# Side-chain substitutions in a minibinder against TrmO

The target was tRNA (N6-threonylcarbamoyladenosine(37)-N6)-methyltransferase TrmO from Thermodesulfobacteriota.

Target sequence: MHIHPVGTVSSPIKDLSLKAGESGLERQENDGEIRENHQRIKETVCDLVIAKEWQELLDGIEEFSHALVLYWPHLLDTDRRRIKKVHPMGRKDLPLTGIFATRSPARPNPILVSVVKIVEREKNILRVVGLEAVDGSPVLDIKPHVKSYDTLENPKLAPWMEQIQRELEGEDVK

Starting binder sequence: SRRHRDYEIELKVAYDGGVFALVRDAEGRSDAQKLGVTADELEDMDEEELERALDEALDEIEEDRRR

Structure prediction before any mutation:
Amino acid sequence: MHIHPVGTVSSPIKDLSLKAGESGLERQENDGEIRENHQRIKETVCDLVIAKEWQELLDGIEEFSHALVLYWPHLLDTDRRRIKKVHPMGRKDLPLTGIFATRSPARPNPILVSVVKIVEREKNILRVVGLEAVDGSPVLDIKPHVKSYDTLENPKLAPWMEQIQRELEGEDVK
Amino acid sequence: SRRHRDYEIELKVAYDGGVFALVRDAEGRSDAQKLGVTADELEDMDEEELERALDEALDEIEEDRRR
């Protein structure tokens, strides 16, 4: 089985926010930089440049306000795909956790997914907001965001994830 | 980014090492066109070679807009 990218991300984000360490993923940024980077990503405008042969597959996507974008972290060292457990977000104060219980890109098949706001479409170019992808990343797939498929009210989360969510929301609620 | 023939042009490197031009015209319309070269080849191009590649890409964009 082969997966062929359908397009390329054009983004102001040039570098990975995490680097591989000797014991797993490590943060490249301090706490203040993480908060600033999170805020910048929420506001980041990117272009999804879809291959011309797939351009018409975008027809109708602009009737939705949001989409799921599936993409691949092409700059991540392929040796990182063998990592079995990490401290989430590179935080050593969080429990060592199996990769499938995280959103880490360092996984066997690094299919990454983000929910983005659709701003506009011009031909084979879909402009979106809120994508964390590094410039040049391959786009694997695009799906419209639909509440009945993609949203659950009040899910139970692991305590460490609830802590992270509180930290991000508290900083964003000012 | 650079200006050429009244377009604002960004040269972008895709995941496969291929180079494409992301362009915006004076009316704010966006378009994208492959240059048919790799990032390594782009580094070796002089200004005249680059301008010819950009002209070809813009010619393709303008031709597509006329259809």

All structures and all effects of sequence changes described here were computed, not measured.

## 1. Position 20

Changing F to Y at position 20 was predicted to leave affinity about the same. On the binder's third strand, F20 lay against target T8 and V49, whereas tyrosine kept only T8 and its hydroxyl found no partner. The starting design remained the parent sequence, the best design so far and the basis for the next variant.

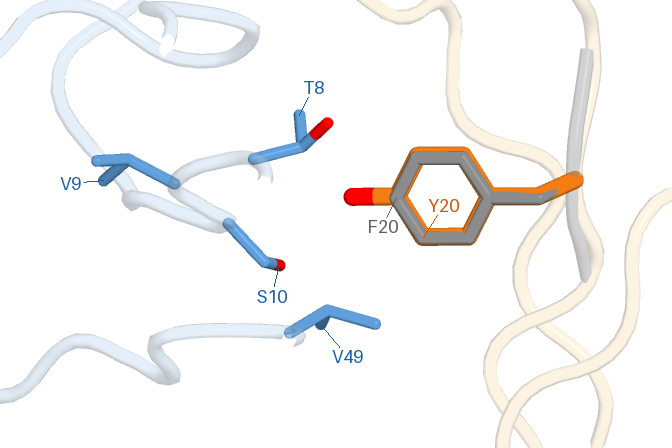
F to Y at position 20 beside target T8, S10 and V49, with the old side chain gray, the new one orange and target residues blue. In every panel, a dashed line is a polar contact in that particular model; some don't hold up in repeat predictions, and the text doesn't count them.

## 2. Position 28

G to R at position 28 was computed to be unfavorable. Both residues, on the fourth strand, only grazed target E122, so arginine gained no salt bridge. The contacts did not explain the decline, and glycine stayed.

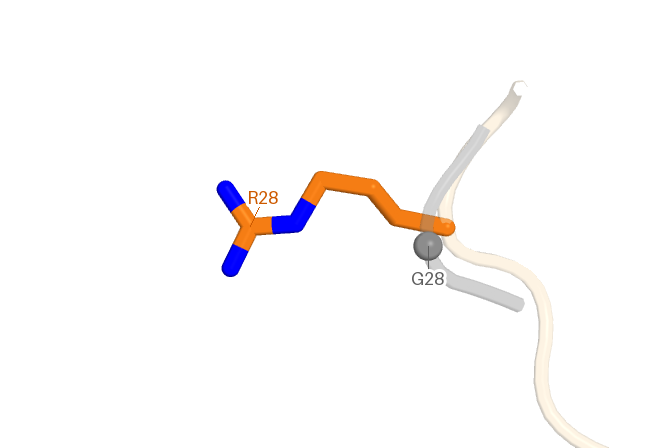
G to R at position 28, with no target residue near enough to be drawn.

## 3. Position 30

The substitution of S to R at position 30 was expected to enhance affinity. On the fourth strand, serine had hydrogen-bonded to target E122 and R127. Arginine kept the backbone hydrogen bond to E122, reached a salt bridge with target D47, and packed against E122 and I125. Its length and charge apparently suited this acidic patch enough to outweigh the nearby positive charge of R127. This variant became the parent sequence.

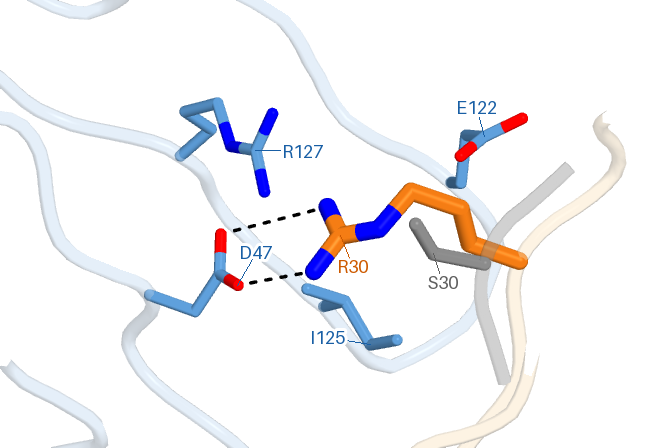
S to R at position 30, with target D47, E122, I125 and R127.

## 4. Positions 32 and 64

Together, A to L at position 32 and D to Y at position 64 were expected to reduce affinity sharply. Binder A32, on the fourth strand, had rested against target I125, while D64, on the second helix, only brushed target K52 and K123. The variant could not be placed reliably on the target. Leucine may have crowded a tight space, but the pair could not establish that, and neither substitution was kept.

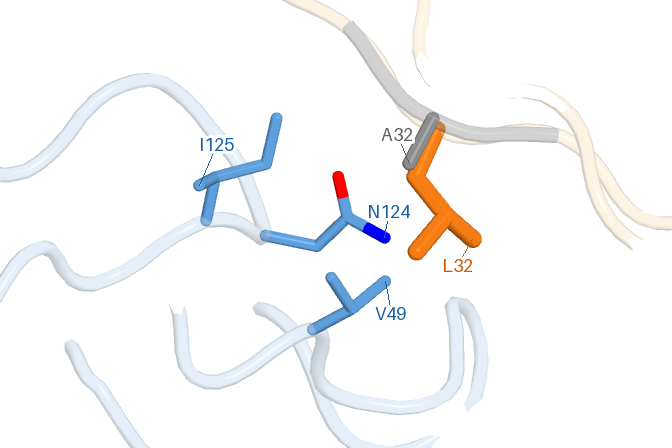
A to L at position 32, laid onto the earlier design's pose, with target V49, N124 and I125.

## 5. Position 22

L to I at position 22 was computed to be strongly favorable. From the third strand, leucine had made only glancing contact with target S10, D47, V49 and I125. Isoleucine settled against V49, and binder A32 gained a backbone hydrogen bond to target N124, although the backbone bond from binder R30 to target E122 and the salt bridge from binder D31 to target K123 were lost.

Isoleucine branches at its beta carbon and favors strands, so it may have improved both the local fit and the seating of the sheet. It was carried forward.

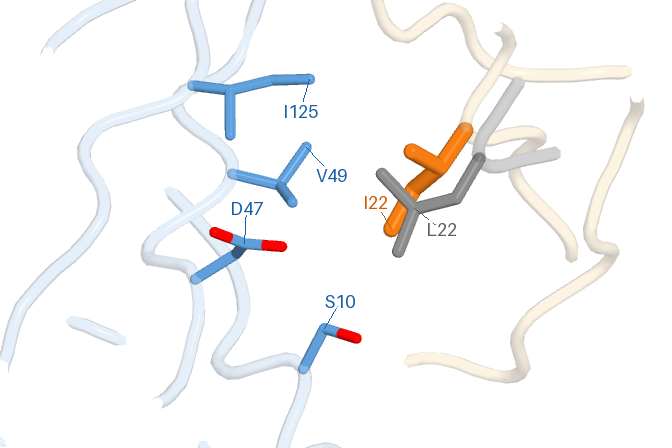
L to I at position 22, with target S10, D47, V49 and I125.

## 6. Positions 29 and 64

A variant combining R to E at position 29 with D to Y at position 64 was expected to enhance affinity. On the fourth strand, R29 had scarcely reached target E122, whereas glutamate lay against target K123. Tyrosine turned a marginal contact with target K52 into packing. Binder R30 also recovered its backbone bond to E122, and binder R65 came to rest on K123.

A negative charge near one lysine and a ring against another both made chemical sense, but their contributions could not be separated. Both entered the parent sequence.

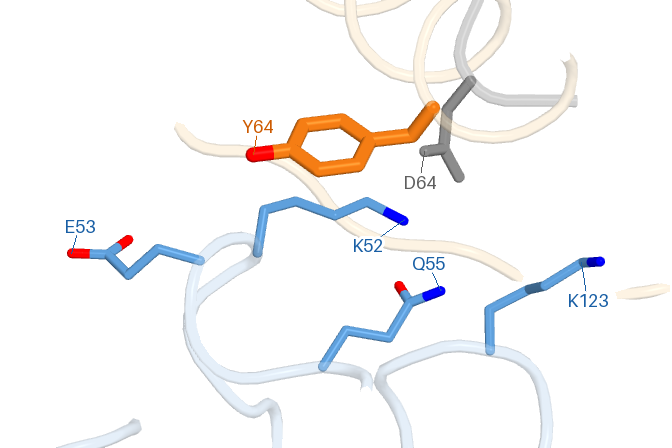
D to Y at position 64, with target K52, E53, Q55 and K123.

## 7. Position 14

A large loss of affinity was predicted for A to H at position 14. Alanine, on the second strand, had sat against target T8, and with histidine no dependable complex emerged. The site probably had room for a methyl group but not an imidazole ring, and alanine was retained.

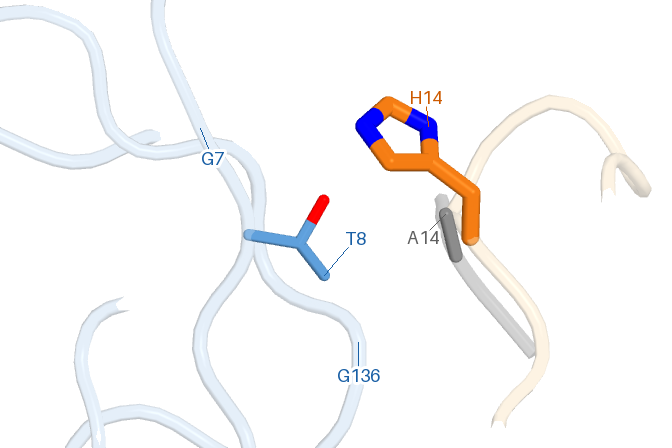
A to H at position 14, with target G7, T8 and G136.

## 8. Positions 29 and 32

E to D at position 29, paired with A to V at position 32, was computed to be highly unfavorable. In the parent sequence, E29 touched target K123, while A32 packed on target I125 and hydrogen-bonded through its backbone to N124. The variant's placement was too uncertain to show whether the shorter acid or the bulkier valine was responsible. Both were dropped.

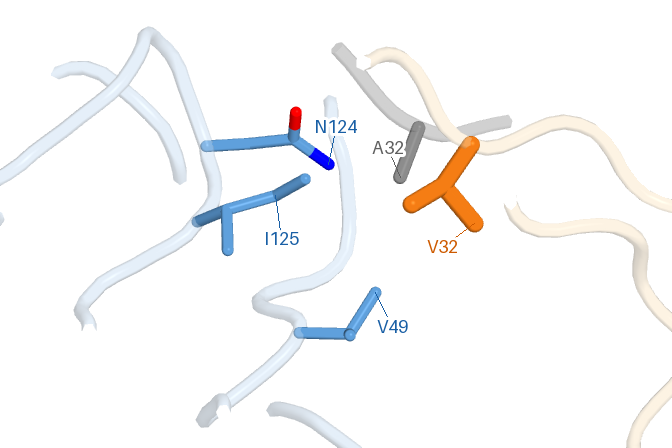
A to V at position 32, with target V49, N124 and I125.

## 9. Positions 20 and 31

F to Y at position 20 and D to Q at position 31 were together expected to reduce affinity. Tyrosine preserved the packing on target T8 and V49. On the fourth strand, D31 had by now formed a salt bridge with target K52, which glutamine replaced with a neutral hydrogen bond. Binder I22 and Y64 also lost their packing on target V49 and K52, respectively.

Because tyrosine alone had made little difference in an earlier background, the lost charge was the likelier cause, though it was not isolated. The parent sequence stood.

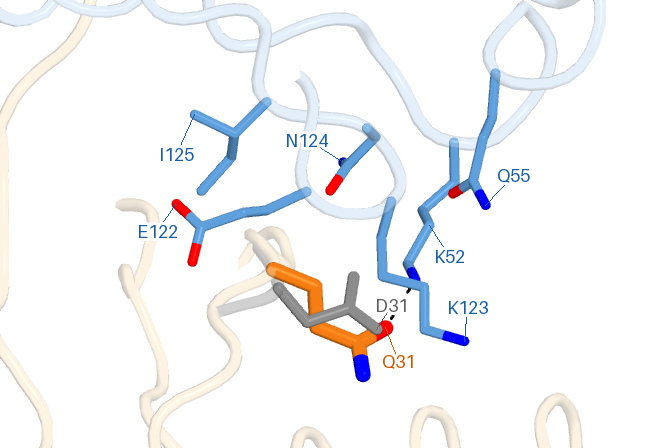
D to Q at position 31, with target K52, Q55, K123 and N124.

## 10. Positions 15 and 33

The combination of Y to V at position 15 and Q to S at position 33 was computed to be unfavorable. From a binder loop, Y15 had covered target P5, H74, S137 and P138 and made a backbone-to-backbone hydrogen bond with G136. Valine retained only H74 and P138, and binder A14 slipped off target T8. Position 33 remained at the fringe of target K52 with either residue. The contacts pointed toward the missing ring without proving it, and neither substitution was adopted.

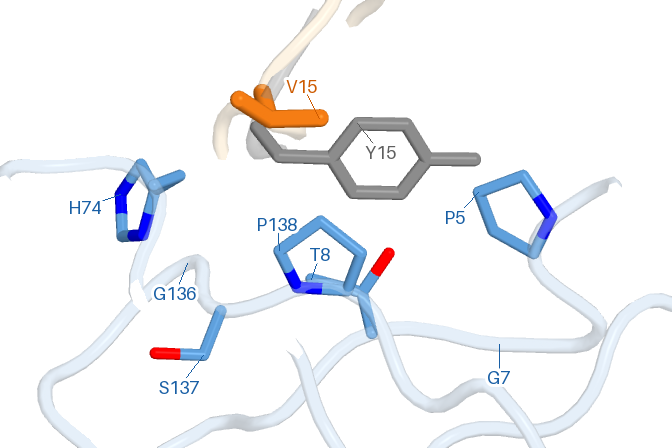
Y to V at position 15, with target P5, H74, G136, S137 and P138.

## 11. Position 65

With R to Y at position 65, predicted affinity was essentially unchanged. On the second helix, arginine had packed on target K123 despite their like charges. Tyrosine kept that packing and added hydrogen bonds to target K52 and Q55, but binder I22 lost contact with target V49. Gains and losses may have cancelled, and the parent sequence kept arginine.

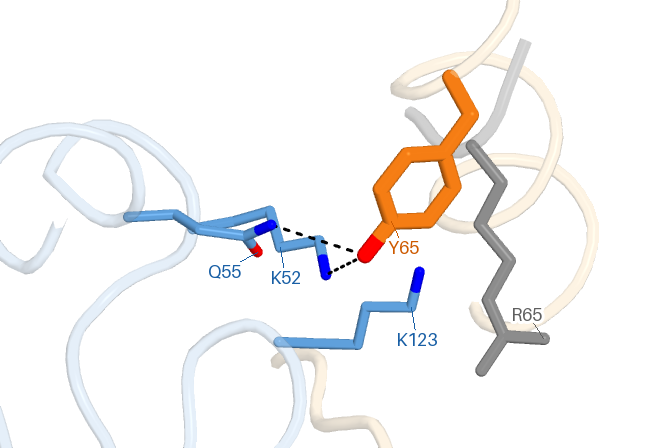
R to Y at position 65, with target K52, Q55 and K123.

## 12. Position 32

On its own, A to V at position 32 was expected to reduce affinity greatly. Alanine's contacts with target N124 and I125 gave way to a complex that could not be modelled with confidence. Valine was thus sufficient to account for the result of variant 8, plausibly because its extra methyl groups kept the binder's strand from approaching closely. It was discarded.

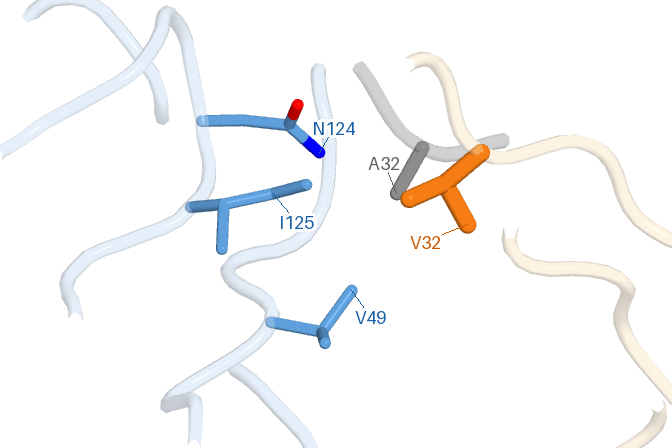
A to V at position 32, with target V49, N124 and I125.

## 13. Positions 22 and 65

I to M at position 22, made alongside R to K at position 65, was computed to be unfavorable. Methionine extended the packing from target V49 to S10, D47 and I125, while lysine lost arginine's contact with target K123 and found no lasting replacement. Either that loss or methionine's greater flexibility could have mattered. Touching more of the target did not ensure a better prediction, and the pair was set aside.

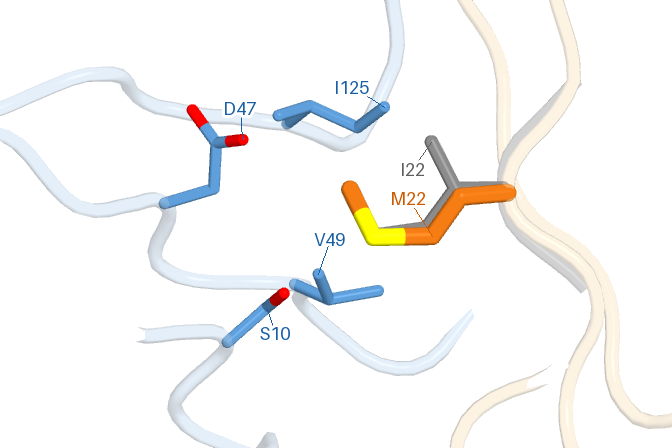
I to M at position 22, with target S10, D47, V49 and I125.

## 14. Position 32

A to T at position 32 was predicted to cause a steep fall in affinity. Threonine still contacted target N124 and I125, and added packing on V49 and a backbone hydrogen bond to K52. Elsewhere, however, binder A14 left target T8, and binder Y15 lost target G136 and S137. The larger side chain seemed to shift the binder at the expense of that loop, consistent with the valine and leucine variants. Alanine stayed.

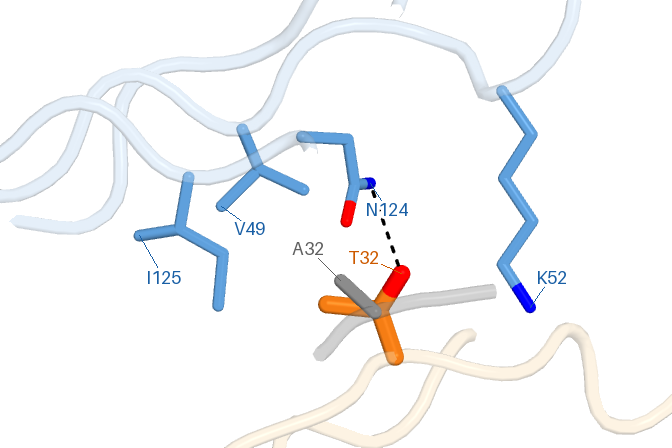
A to T at position 32, with target V49, K52, N124 and I125.

## 15. Position 30

Reversing the charge, R to D at position 30, was computed to be strongly unfavorable. In the parent sequence, arginine formed salt bridges with both target D47 and E122. Aspartate paired with target R127 instead, but gave up those bridges and the packing on I125, and placed a negative charge beside E122. The acidic residues appeared to matter more than R127, and the variant was not kept.

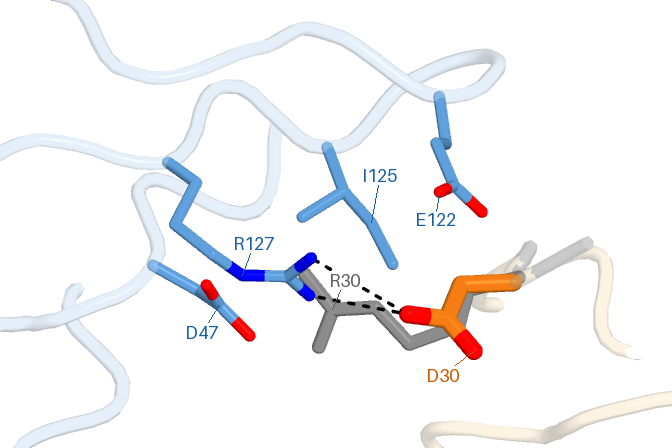
R to D at position 30, with target D47, E122, I125 and R127.

## 16. Position 30

Returning R to S at position 30 was expected to reduce affinity. Serine hydrogen-bonded to target E122 but offered no salt bridge and no packing on I125. The penalty was smaller than for aspartate, suggesting a preference for positive over neutral over negative at this position. Arginine remained.

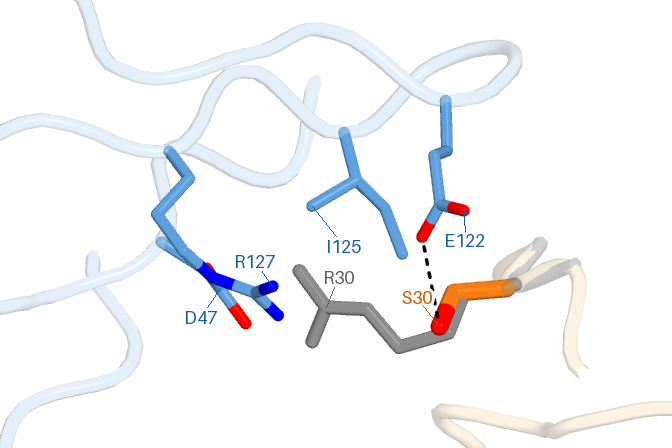
R to S at position 30, with target D47, E122, I125 and R127.

## 17. Position 15

Y to T at position 15 was computed to be very unfavorable. Without tyrosine spread across target P5, H74, S137 and P138, the binder had no well-defined placement. As with valine, a short branched side chain probably could not replace the ring's broad surface. Tyrosine was retained.

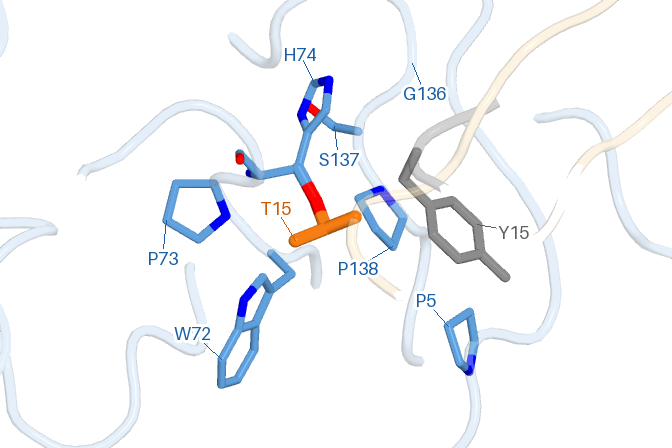
Y to T at position 15, with target P5, H74, G136, S137 and P138.

## What the target wants from a binder

The best design was variant 6, which carried L to I at position 22, R to E at position 29, S to R at position 30 and D to Y at position 64. Its interface was modelled with confidence, and it was expected to bind far better than the starting design.

Final binder sequence: SRRHRDYEIELKVAYDGGVFAIVRDAEGERDAQKLGVTADELEDMDEEELERALDEALDEIEEYRRR

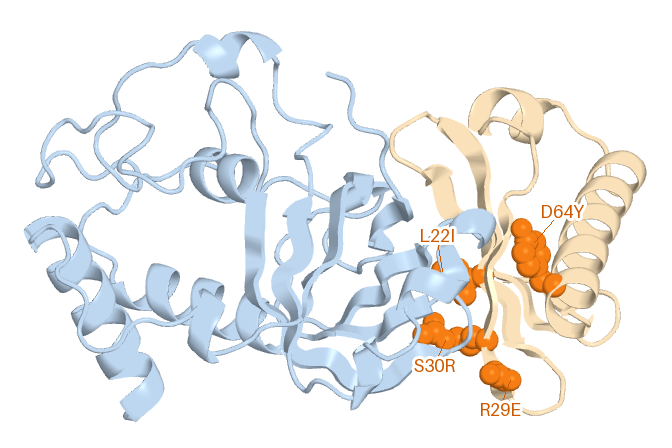
The final complex, with the target pale blue, the binder pale orange and side chains that differ from the start as orange spheres.

The predictions favored a long, positive side chain at binder position 30, facing target D47 and E122, and isoleucine at position 22 against target V49. They favored alanine at positions 14 and 32, where the binder closely approached target T8 and I125, and a broad tyrosine ring at position 15 over target P5, H74 and P138. At position 20, phenylalanine and tyrosine served about equally.

Around target K52 and K123, they favored binder E29, D31 and Y64, although this evidence came only from paired substitutions. Position 65 accepted arginine or tyrosine. The changes to avoid, by these predictions, were added bulk at positions 14 and 32, a short side chain at 15, arginine at 28, and loss or reversal of the positive charge at 30.